A nanobody against a Rap1a immunity protein domain

A tyrosine sits on a loop just past a helix of our target, offering both an aromatic face and a hydroxyl group. The target is a Rap1a immunity protein domain-containing protein from Rhodobacterales. All structures and outcomes here were computed, and none was confirmed by experiment.

The target sequence: MAVTGLAICPQVSLAEGFTGKDFSAWPVESQDSFIQTSVTMAGVVLTQLQPEKSTCIDKWYIGEGRRAERDAYIRETIIAYSNFHPSGTLLAILVEACGSLK

The starting nanobody: QVQLVESGGGLAQAGGSLRLSCAASGRILPFDIMAWFRQPPGKEREFVAAGEWLYDITYYADSVKGRFTISRDNAKNTVYLQMNSLKPEDTAVYYCAASKPPDSLDEDEFDYWGQGTQVTVSS

Computed backbone of the complex, before any changes:
């Protein structure tokens, strides 16, 4: 038996039309602002829900002077996932770094 | 680039169990799909199981539901297929595959493939 044509449920609820391709066309300062604001928002949301994950994100993103390295990693990954919403790709990166977010 | 290496295949008796492993090298994000396919002797390759671990969603072919379990080691880029209550019909080469989130679980949606590991179930 083959699972031909089995549709995958939406992995992330994303707005249509904004993709990694759109992000890659932005000026670098706009790309930087998106990344910083998105990581900050994730940390703020998690302060109430999973504070240990908020702490992990802060340490991962800013800790030991690694901000520039993390920005580059996030930017390159969003660009590589050019058909996907950048917020979804960023979320997957934070889960990669800090584990499941409930 | 992602490389996938299967292991854990071999001979089993009907009713027995085997656990397959798929070690991934390279970048596999939690919302990427990792899957197992199999090719029985003389037949086309068919889907077995798949999962993604951002939302912990798994998929199974009807023929293996309740007998096989796909899982992932949180500490590693390794996916497992626990195969219980094995039947002679489970005899096949089992392949690990991976892809960015696809629209379907058809094999042509998968970008990366392992070399395969033989599973033989004797009656």
């Amino acid at each position: 038996m083959a699972v031909t044509g089995l549709a995958i449920c939406p992995q992330v609820s994303l707005a249509e039309g904004f993709t990694g391709k759109d992000f890659s066309a932005w000026p670098v300062e706009s790309q930087d602002s998106f990344i910083q604001t998105s990581v900050t928002m994730a940390g703020v949301v998690l302060t109430q829900l999973q504070p240990e994950k908020s702490t992990c994100i802060d340490k991962w993103y800013i800790g030991e002077g690694r901000r520039a390295e993390r920005d580059a990693y996030i930017r390159e990954t969003i660009i590589a996932y050019s058909n996907f919403h950048p917020s979804g790709t960023l979320l997957a990166i934070l889960v990669e770094a800090c584990g499941s977010l409930k | 680039q992602v490389q996938l290496v299967e292991s854990g295949g071999g001979l089993a008796q009907a009713g027995g169990s085997l656990r397959l492993s798929c070690a991934a090298s390279g970048r596999i994000l939690p919302f990427d799909i990792m899957a197992w396919f199999r090719q029985p002797p003389g037949k086309e390759r068919e889907f077995v199981a798949a999962g993604e671990w951002l939302y912990d969603i798994t998929y199974y072919a009807d023929s293996v539901k309740g007998r096989f379990t796909i899982s992932r080691d949180n500490a590693k880029n390794t996916v497992y297929l626990q195969m219980n209550s094995l039947k002679p019909e489970d005899t096949a080469v089992y392949y690990c595959a991976a892809s960015k989130p696809p629209d379907s679980l058809d094999e042509d949606e998968f970008d990366y493939w392992g070399q395969g590991t033989q599973v033989t179930v004797s009656s």

Numbering runs sequentially along each chain, without an antibody scheme, and every change was made in the nanobody. At the start, its CDR1 surrounded that tyrosine, Tyr81, and joined CDR2 against the target helix bearing Ala92 and Val95. CDR3 reached from the target's Phe84 to its N-terminal loop, around Leu6 and Ile8. Each trial was built on and compared with the best so far, the working design.

The first trial changed tyrosine 55 to arginine and lysine 100 to serine, giving a far poorer predicted binder. The tyrosine had touched the target's Val12, while the lysine had lain against Tyr81 and Phe84 and hydrogen-bonded to the Ala80 backbone. Serine probably lacked that reach, but the variant had no reliable pose to inspect.

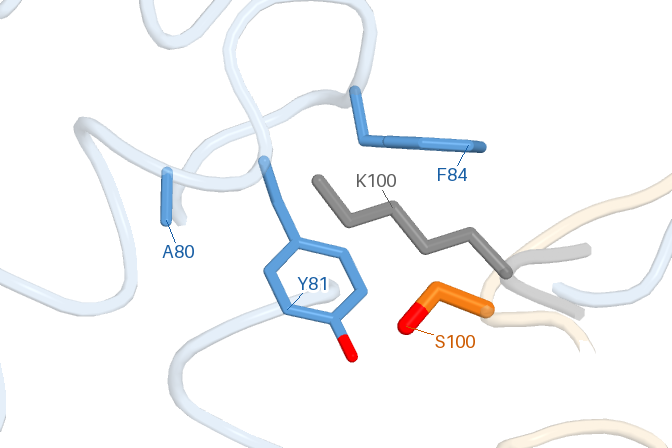
Lysine 100 to serine near Ala80, Tyr81 and Phe84, overlaid on the earlier pose, with the old side chain gray, the new one orange and target residues blue. Only one of the repeated predictions is pictured each time, with dashes for its possible hydrogen bonds; the description keeps to bonds found in a majority of the models.

Trial 2, tyrosine 59 to arginine with proline 102 to serine, produced a better predicted binder. Arginine kept the tyrosine's contact with the target's Ile8 and added a hydrogen bond to the Ala7 backbone, while serine only grazed the Ile8 that proline had rested on. The pose shifted: the binder's Asp56 gained a salt bridge to the target's Lys102, and CDR3 lost backbone bonds to Leu6 and Ile8. Both changes entered the working design, their separate contributions unknown.

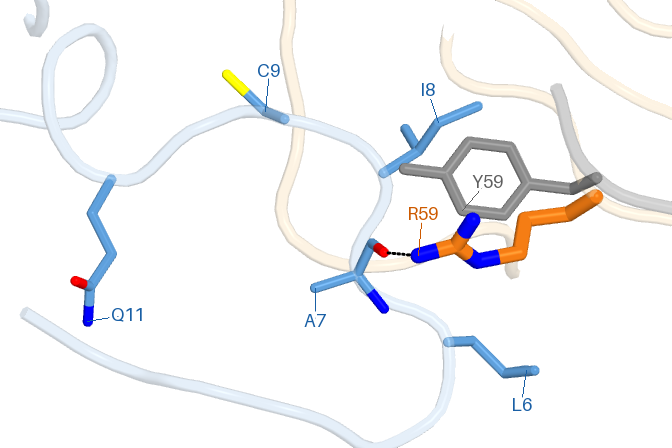
Tyrosine 59 to arginine beside the target's Leu6, Ala7 and Ile8.

Trial 3 combined leucine 54 to isoleucine, isoleucine 57 to methionine and arginine 59 to tryptophan. The result was a far poorer predicted binder. Position 54 still met the target's Leu91, Ala92 and Val95, but methionine let go of Ile8 and Pro10, and tryptophan touched Ile8 without bonding to Ala7. Either loss could have mattered.

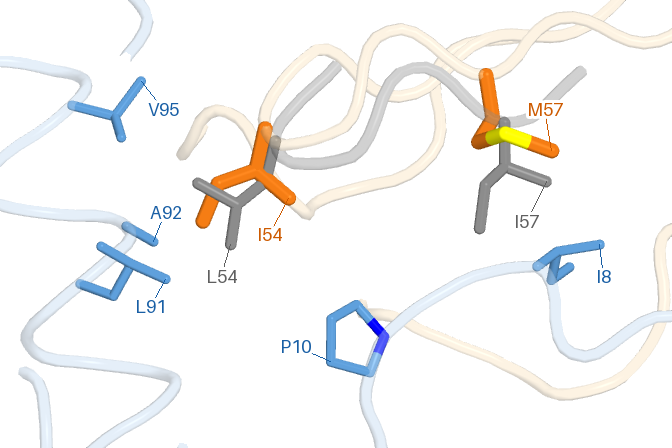
Leucine 54 to isoleucine and isoleucine 57 to methionine, with the target's Ile8, Pro10, Leu91 and Val95.

In trial 4, leucine 29 to glycine and aspartate 103 to glycine made a far poorer predicted binder, with no dependable pose. The aspartate had hardly met the target, whereas the leucine had rested on Tyr81 and Glu96. Glycine removes such packing and may also have loosened the loops.

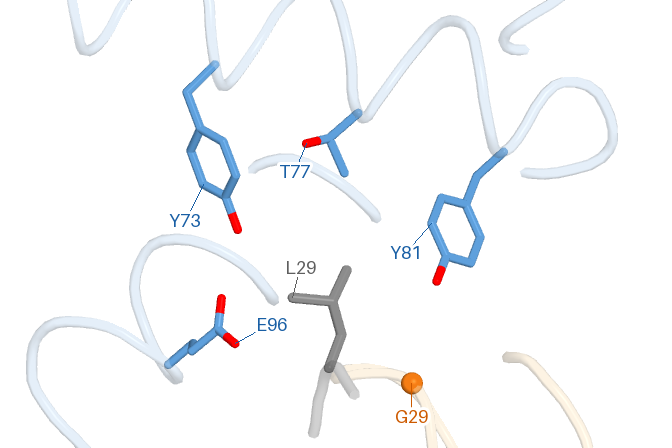
Leucine 29 to glycine near the target's Tyr81 and Glu96.

Trial 5 changed aspartate 103 to methionine alone, and the variant was about as good a predicted binder as before. A glancing approach to the target's N-terminal region became packing against Leu14, with no evident benefit, so the aspartate stayed.

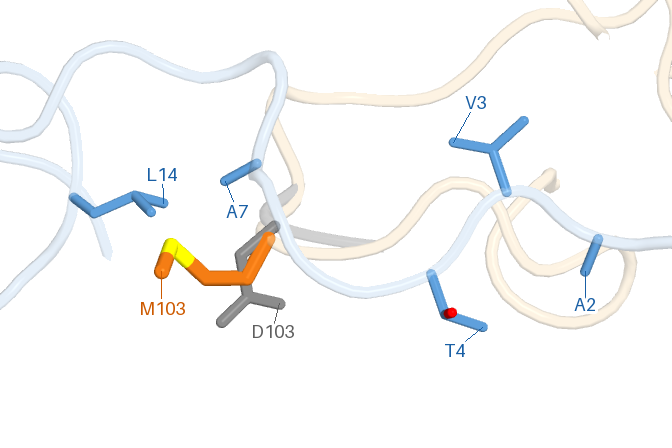
Aspartate 103 to methionine near the target's Val3, Ala7 and Leu14.

With proline 101 to asparagine, trial 6 yielded a better predicted binder. Proline had leaned on the target's Cys9, Tyr81 and Phe84. Asparagine stayed against Tyr81 and hydrogen-bonded to Ser82 and Asn83, including their backbone. Its amide both donates and accepts hydrogen bonds, which plausibly suited this polar loop. The binder's Lys100 also switched its bond from Ala80 to Tyr81, and Asp103 regained its backbone bond to Ile8. The asparagine was carried forward.

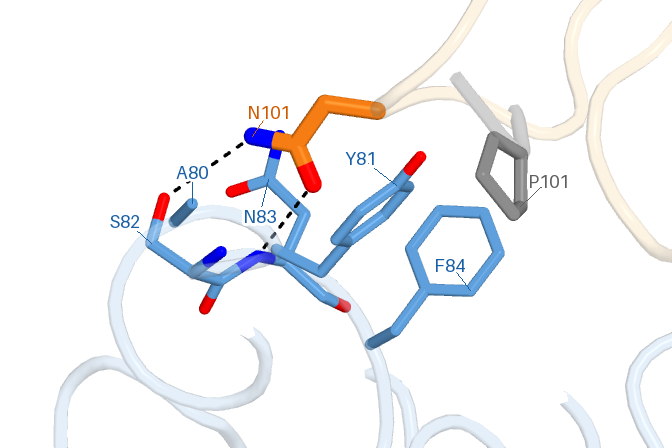
Proline 101 to asparagine beside the target's Tyr81, Ser82 and Asn83, with the old binder overlaid on the new pose.

Trial 7 brought leucine 29 to phenylalanine, tyrosine 55 to alanine and aspartate 106 to asparagine, and gave a far poorer predicted binder without a trustworthy pose. Only the leucine had been firmly engaged, on the target's Tyr81 and Glu96, so a poorly fitting ring there was one possible cause.

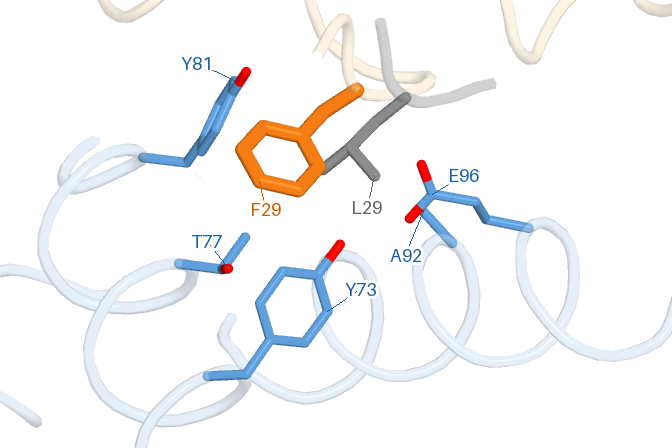
Leucine 29 to phenylalanine near the target's Tyr81 and Glu96.

Serine 102 to aspartate and aspartate 106 to glutamate, in trial 8, left a far poorer predicted binder that could not be placed with confidence. The original residues had only brushed the target, at Phe84 and around Gly5 respectively, so their contacts did not explain the result.

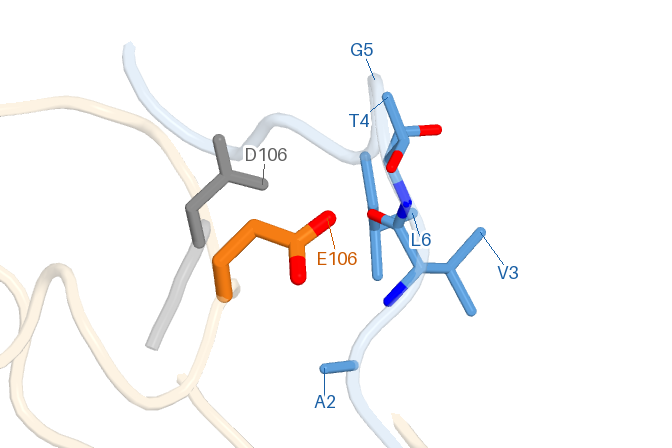
Aspartate 106 to glutamate near the target's Thr4, Gly5 and Leu6.

Trial 9 changed leucine 29 to glutamine, phenylalanine 31 to tyrosine and aspartate 106 to lysine. This was a far poorer predicted binder, its pose uncertain. The phenylalanine had nestled among the target's Tyr81, Phe84, Thr89 and Ala92, with the leucine also on Tyr81. Polar groups may have been costly in this largely nonpolar patch, although the charge reversal at 106 could have contributed.

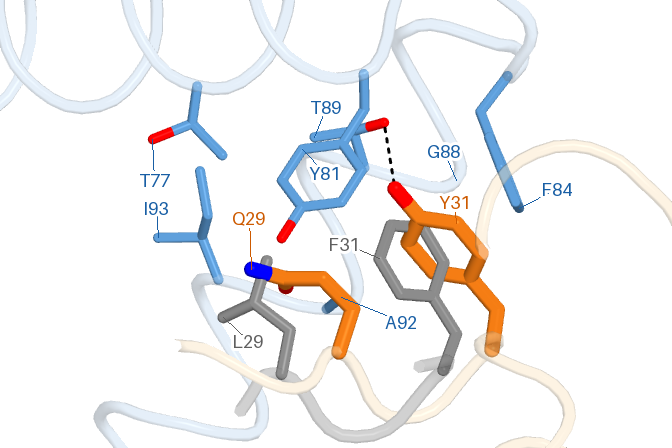
Phenylalanine 31 to tyrosine and leucine 29 to glutamine, with the target's Tyr81, Phe84, Thr89 and Ala92.

For trial 10, phenylalanine 31 to leucine, asparagine 101 to threonine and serine 104 to tryptophan gave a poorer predicted binder. Leucine kept the phenylalanine's partners, and tryptophan found no lasting contact where serine had made little. Threonine lost the hydrogen bonds to the target's Ser82 and Asn83, and the pose moved, taking several binder residues off Ile8. Those losses seemed the likeliest explanation.

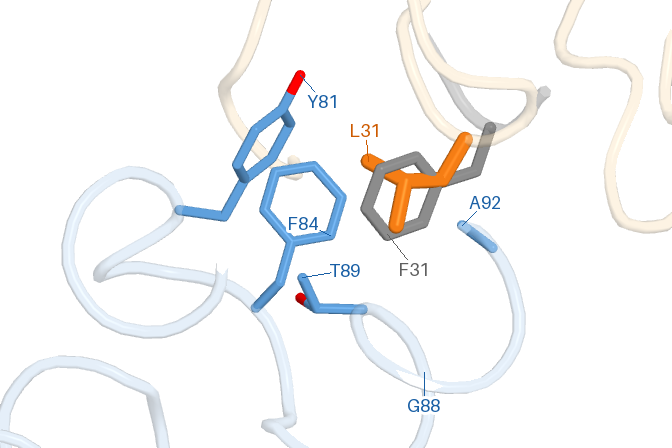
Phenylalanine 31 to leucine among the target's Tyr81, Phe84, Thr89 and Ala92.

Trial 11 paired leucine 54 to glutamate with aspartate 106 to asparagine, and the outcome was a far poorer predicted binder lacking a reliable pose. The aspartate had been peripheral, but the leucine had covered the target's Leu91, Ala92 and Val95, a surface presumably ill-suited to a carboxylate.

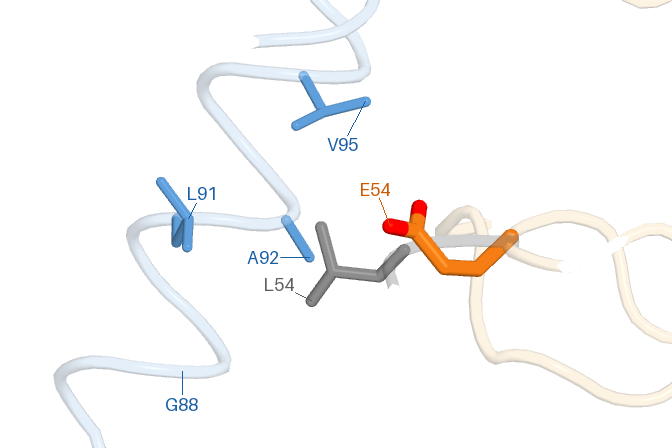
Leucine 54 to glutamate near the target's Leu91, Ala92 and Val95.

Leucine 54 to proline, alone in trial 12, made a far poorer predicted binder, again without a settled pose. Proline is short and constrains the backbone, so it may have missed that same helix face or bent CDR2.

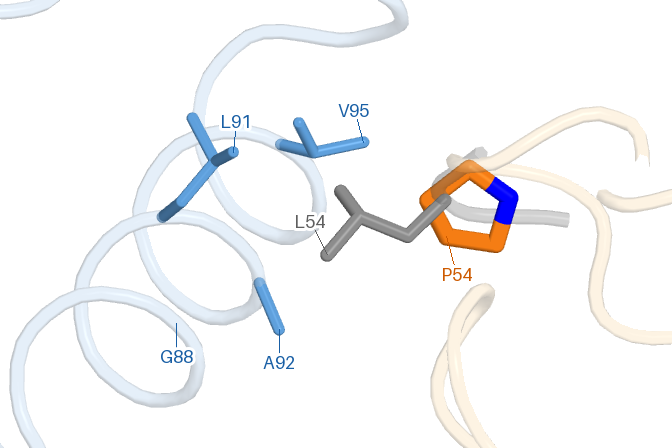
Leucine 54 to proline, overlaid on the earlier pose, with the target's Leu91, Ala92 and Val95.

Trial 13 changed aspartate 32 to tyrosine and serine 102 to alanine, producing a far poorer predicted binder. No credible pose emerged. The serine had scarcely met the target, but the aspartate had touched and hydrogen-bonded to Tyr81, an arrangement a bulky ring probably could not preserve.

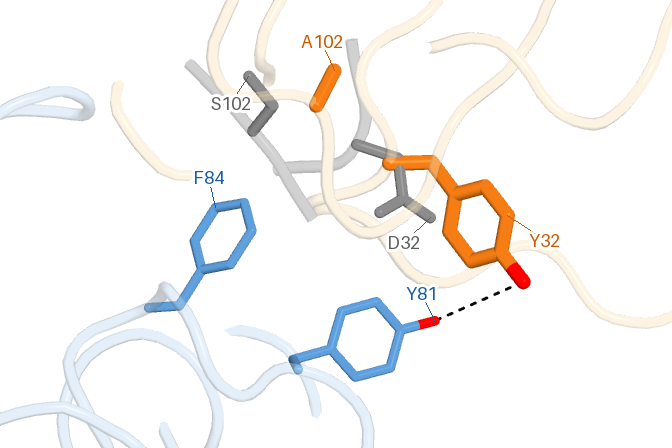
Aspartate 32 to tyrosine and serine 102 to alanine, with the target's Tyr81 and Phe84.

Trial 14 combined isoleucine 57 to serine, serine 102 to threonine and aspartate 103 to methionine, giving a better predicted binder. Position 57 kept the target's Ile8 but released Cys9, and position 102 still only skimmed Phe84. Methionine retained the backbone bond to Ile8 and added packing on Ile8, Cys9 and Phe84. It had made no clear difference in trial 5, before the binder had Asn101, so any benefit probably depended on its surroundings. All three changes joined the working design, and none could be credited alone.

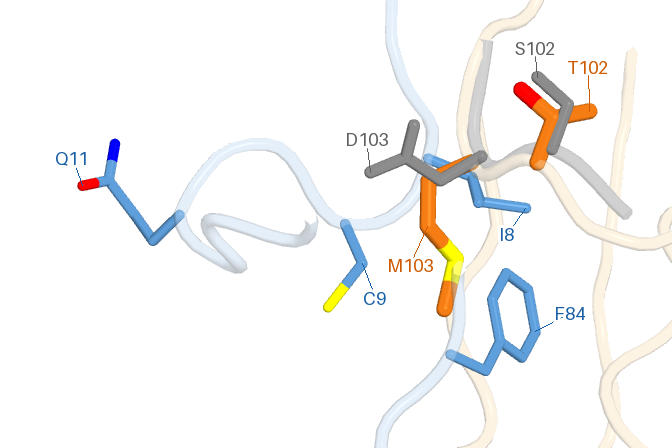
Aspartate 103 to methionine and serine 102 to threonine, with the target's Ile8, Cys9 and Phe84.

In trial 15, proline 30 to serine and isoleucine 33 to leucine resulted in a far poorer predicted binder. Serine largely gave up the proline's hold on the target's Ala92 and Val95, leucine slipped off Ile8, and the binder's Arg59 lost its bond to Ala7. Both regions of the interface appeared to loosen.

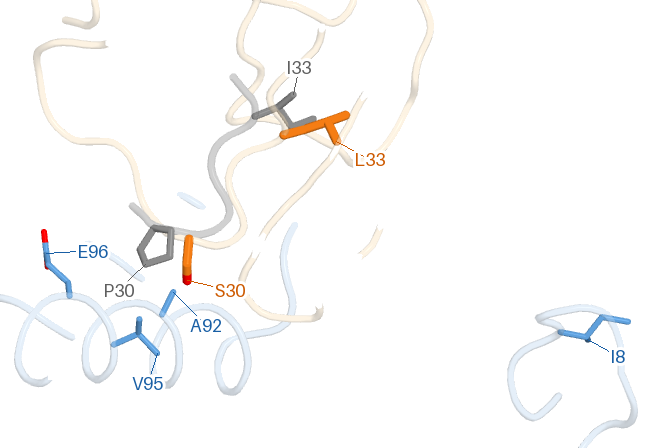
Proline 30 to serine and isoleucine 33 to leucine, with the target's Ile8, Ala92 and Val95.

Trial 16 changed only leucine 54 to lysine. The variant was a far poorer predicted binder and had no convincing pose. The target's Leu91, Ala92 and Val95 offer no partner for a charge, suggesting that they favored leucine's compact hydrocarbon side chain.

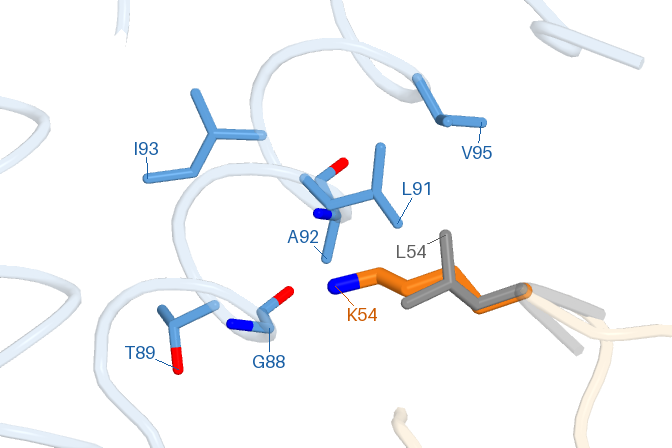
Leucine 54 to lysine, overlaid on the earlier pose, with the target's Leu91, Ala92 and Val95.

Asparagine 101 to aspartate, in trial 17, gave a far poorer predicted binder. Despite its similar shape, aspartate lost the hydrogen bonds to the target's Ser82 and Asn83 and the packing on Tyr81. Its side chain cannot normally donate a hydrogen bond, so the loop likely needed a neutral donor with a reach that threonine had also lacked.

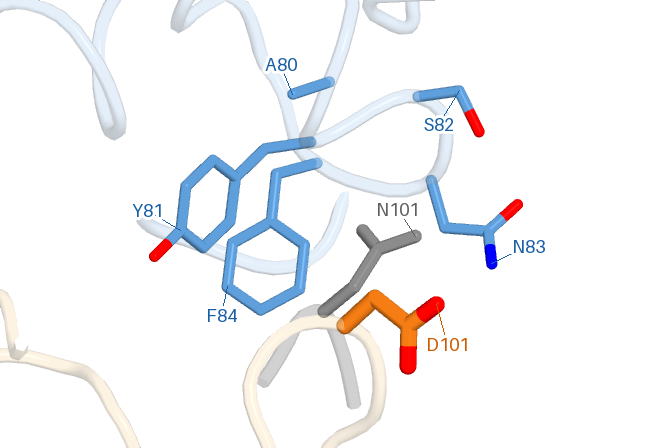
Asparagine 101 to aspartate beside the target's Tyr81, Ser82 and Asn83.

Trial 18, leucine 105 to aspartate, produced a far poorer predicted binder with no dependable pose. The leucine had lain along the target's Leu6, Ala7 and Ile8, its backbone once again bonded to Leu6. A charge against those nonpolar side chains may have undone both the packing and the backbone pairing.

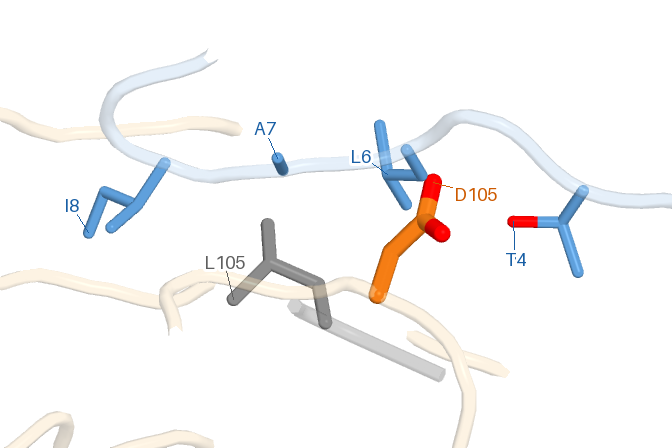
Leucine 105 to aspartate, overlaid on the earlier pose, with the target's Leu6, Ala7 and Ile8.

Trial 19 changed leucine 29 to isoleucine and tyrosine 55 to tryptophan, making a far poorer predicted binder. Isoleucine kept the target's Tyr81 but lost Glu96, and the binder's Met103 moved from Cys9 to Pro10. Tryptophan reached Pro10, Val12 and Leu91, where tyrosine had been almost idle, so its added contact did not ensure a better result.

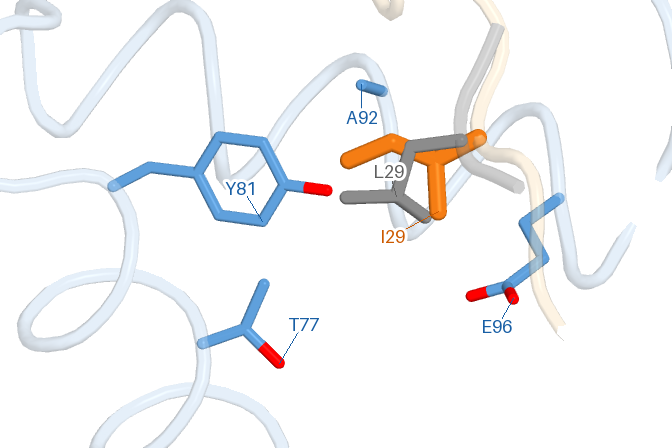
Leucine 29 to isoleucine near the target's Tyr81 and Glu96.

The best design overall came from trial 14 and carried Ser57, Arg59, Asn101, Thr102 and Met103. It was a far better predicted binder than the start, with a moderately confident interface.

Its sequence: QVQLVESGGGLAQAGGSLRLSCAASGRILPFDIMAWFRQPPGKEREFVAAGEWLYDSTRYADSVKGRFTISRDNAKNTVYLQMNSLKPEDTAVYYCAASKNTMSLDEDEFDYWGQGTQVTVSS

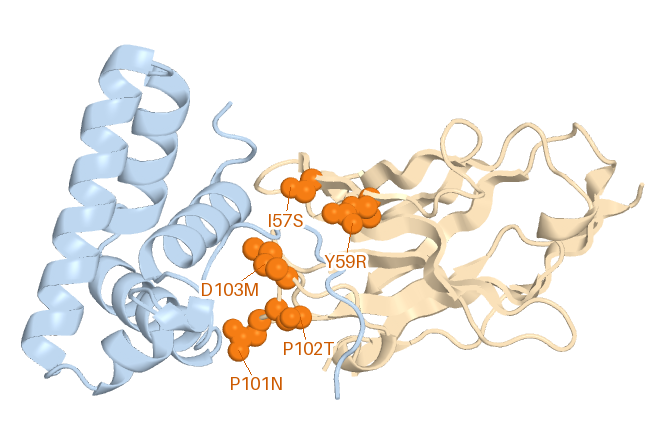
The final complex, with the target pale blue, the binder pale orange and side chains that differ from the start as orange spheres.

The predictions favored surrounding the target's Tyr81 with nonpolar side chains at binder positions 29 and 31 and hydrogen-bonding partners, Asp32 and Lys100, although these were only changed in combinations. The clearest preferences came from single changes: leucine at 54 against the target's Leu91, Ala92 and Val95, asparagine at 101 for Ser82 and Asn83, and leucine at 105 along Leu6 to Ile8. On that N-terminal loop, the favored design also used backbone pairing, Arg59 bonded to Ala7, and Ile33 and Met103 against Ile8. The things to avoid, by these predictions, were charges on the nonpolar patches, proline at 54, a carboxylate in place of the amide at 101, and the assumption that a similar shape or a larger side chain would do the same job.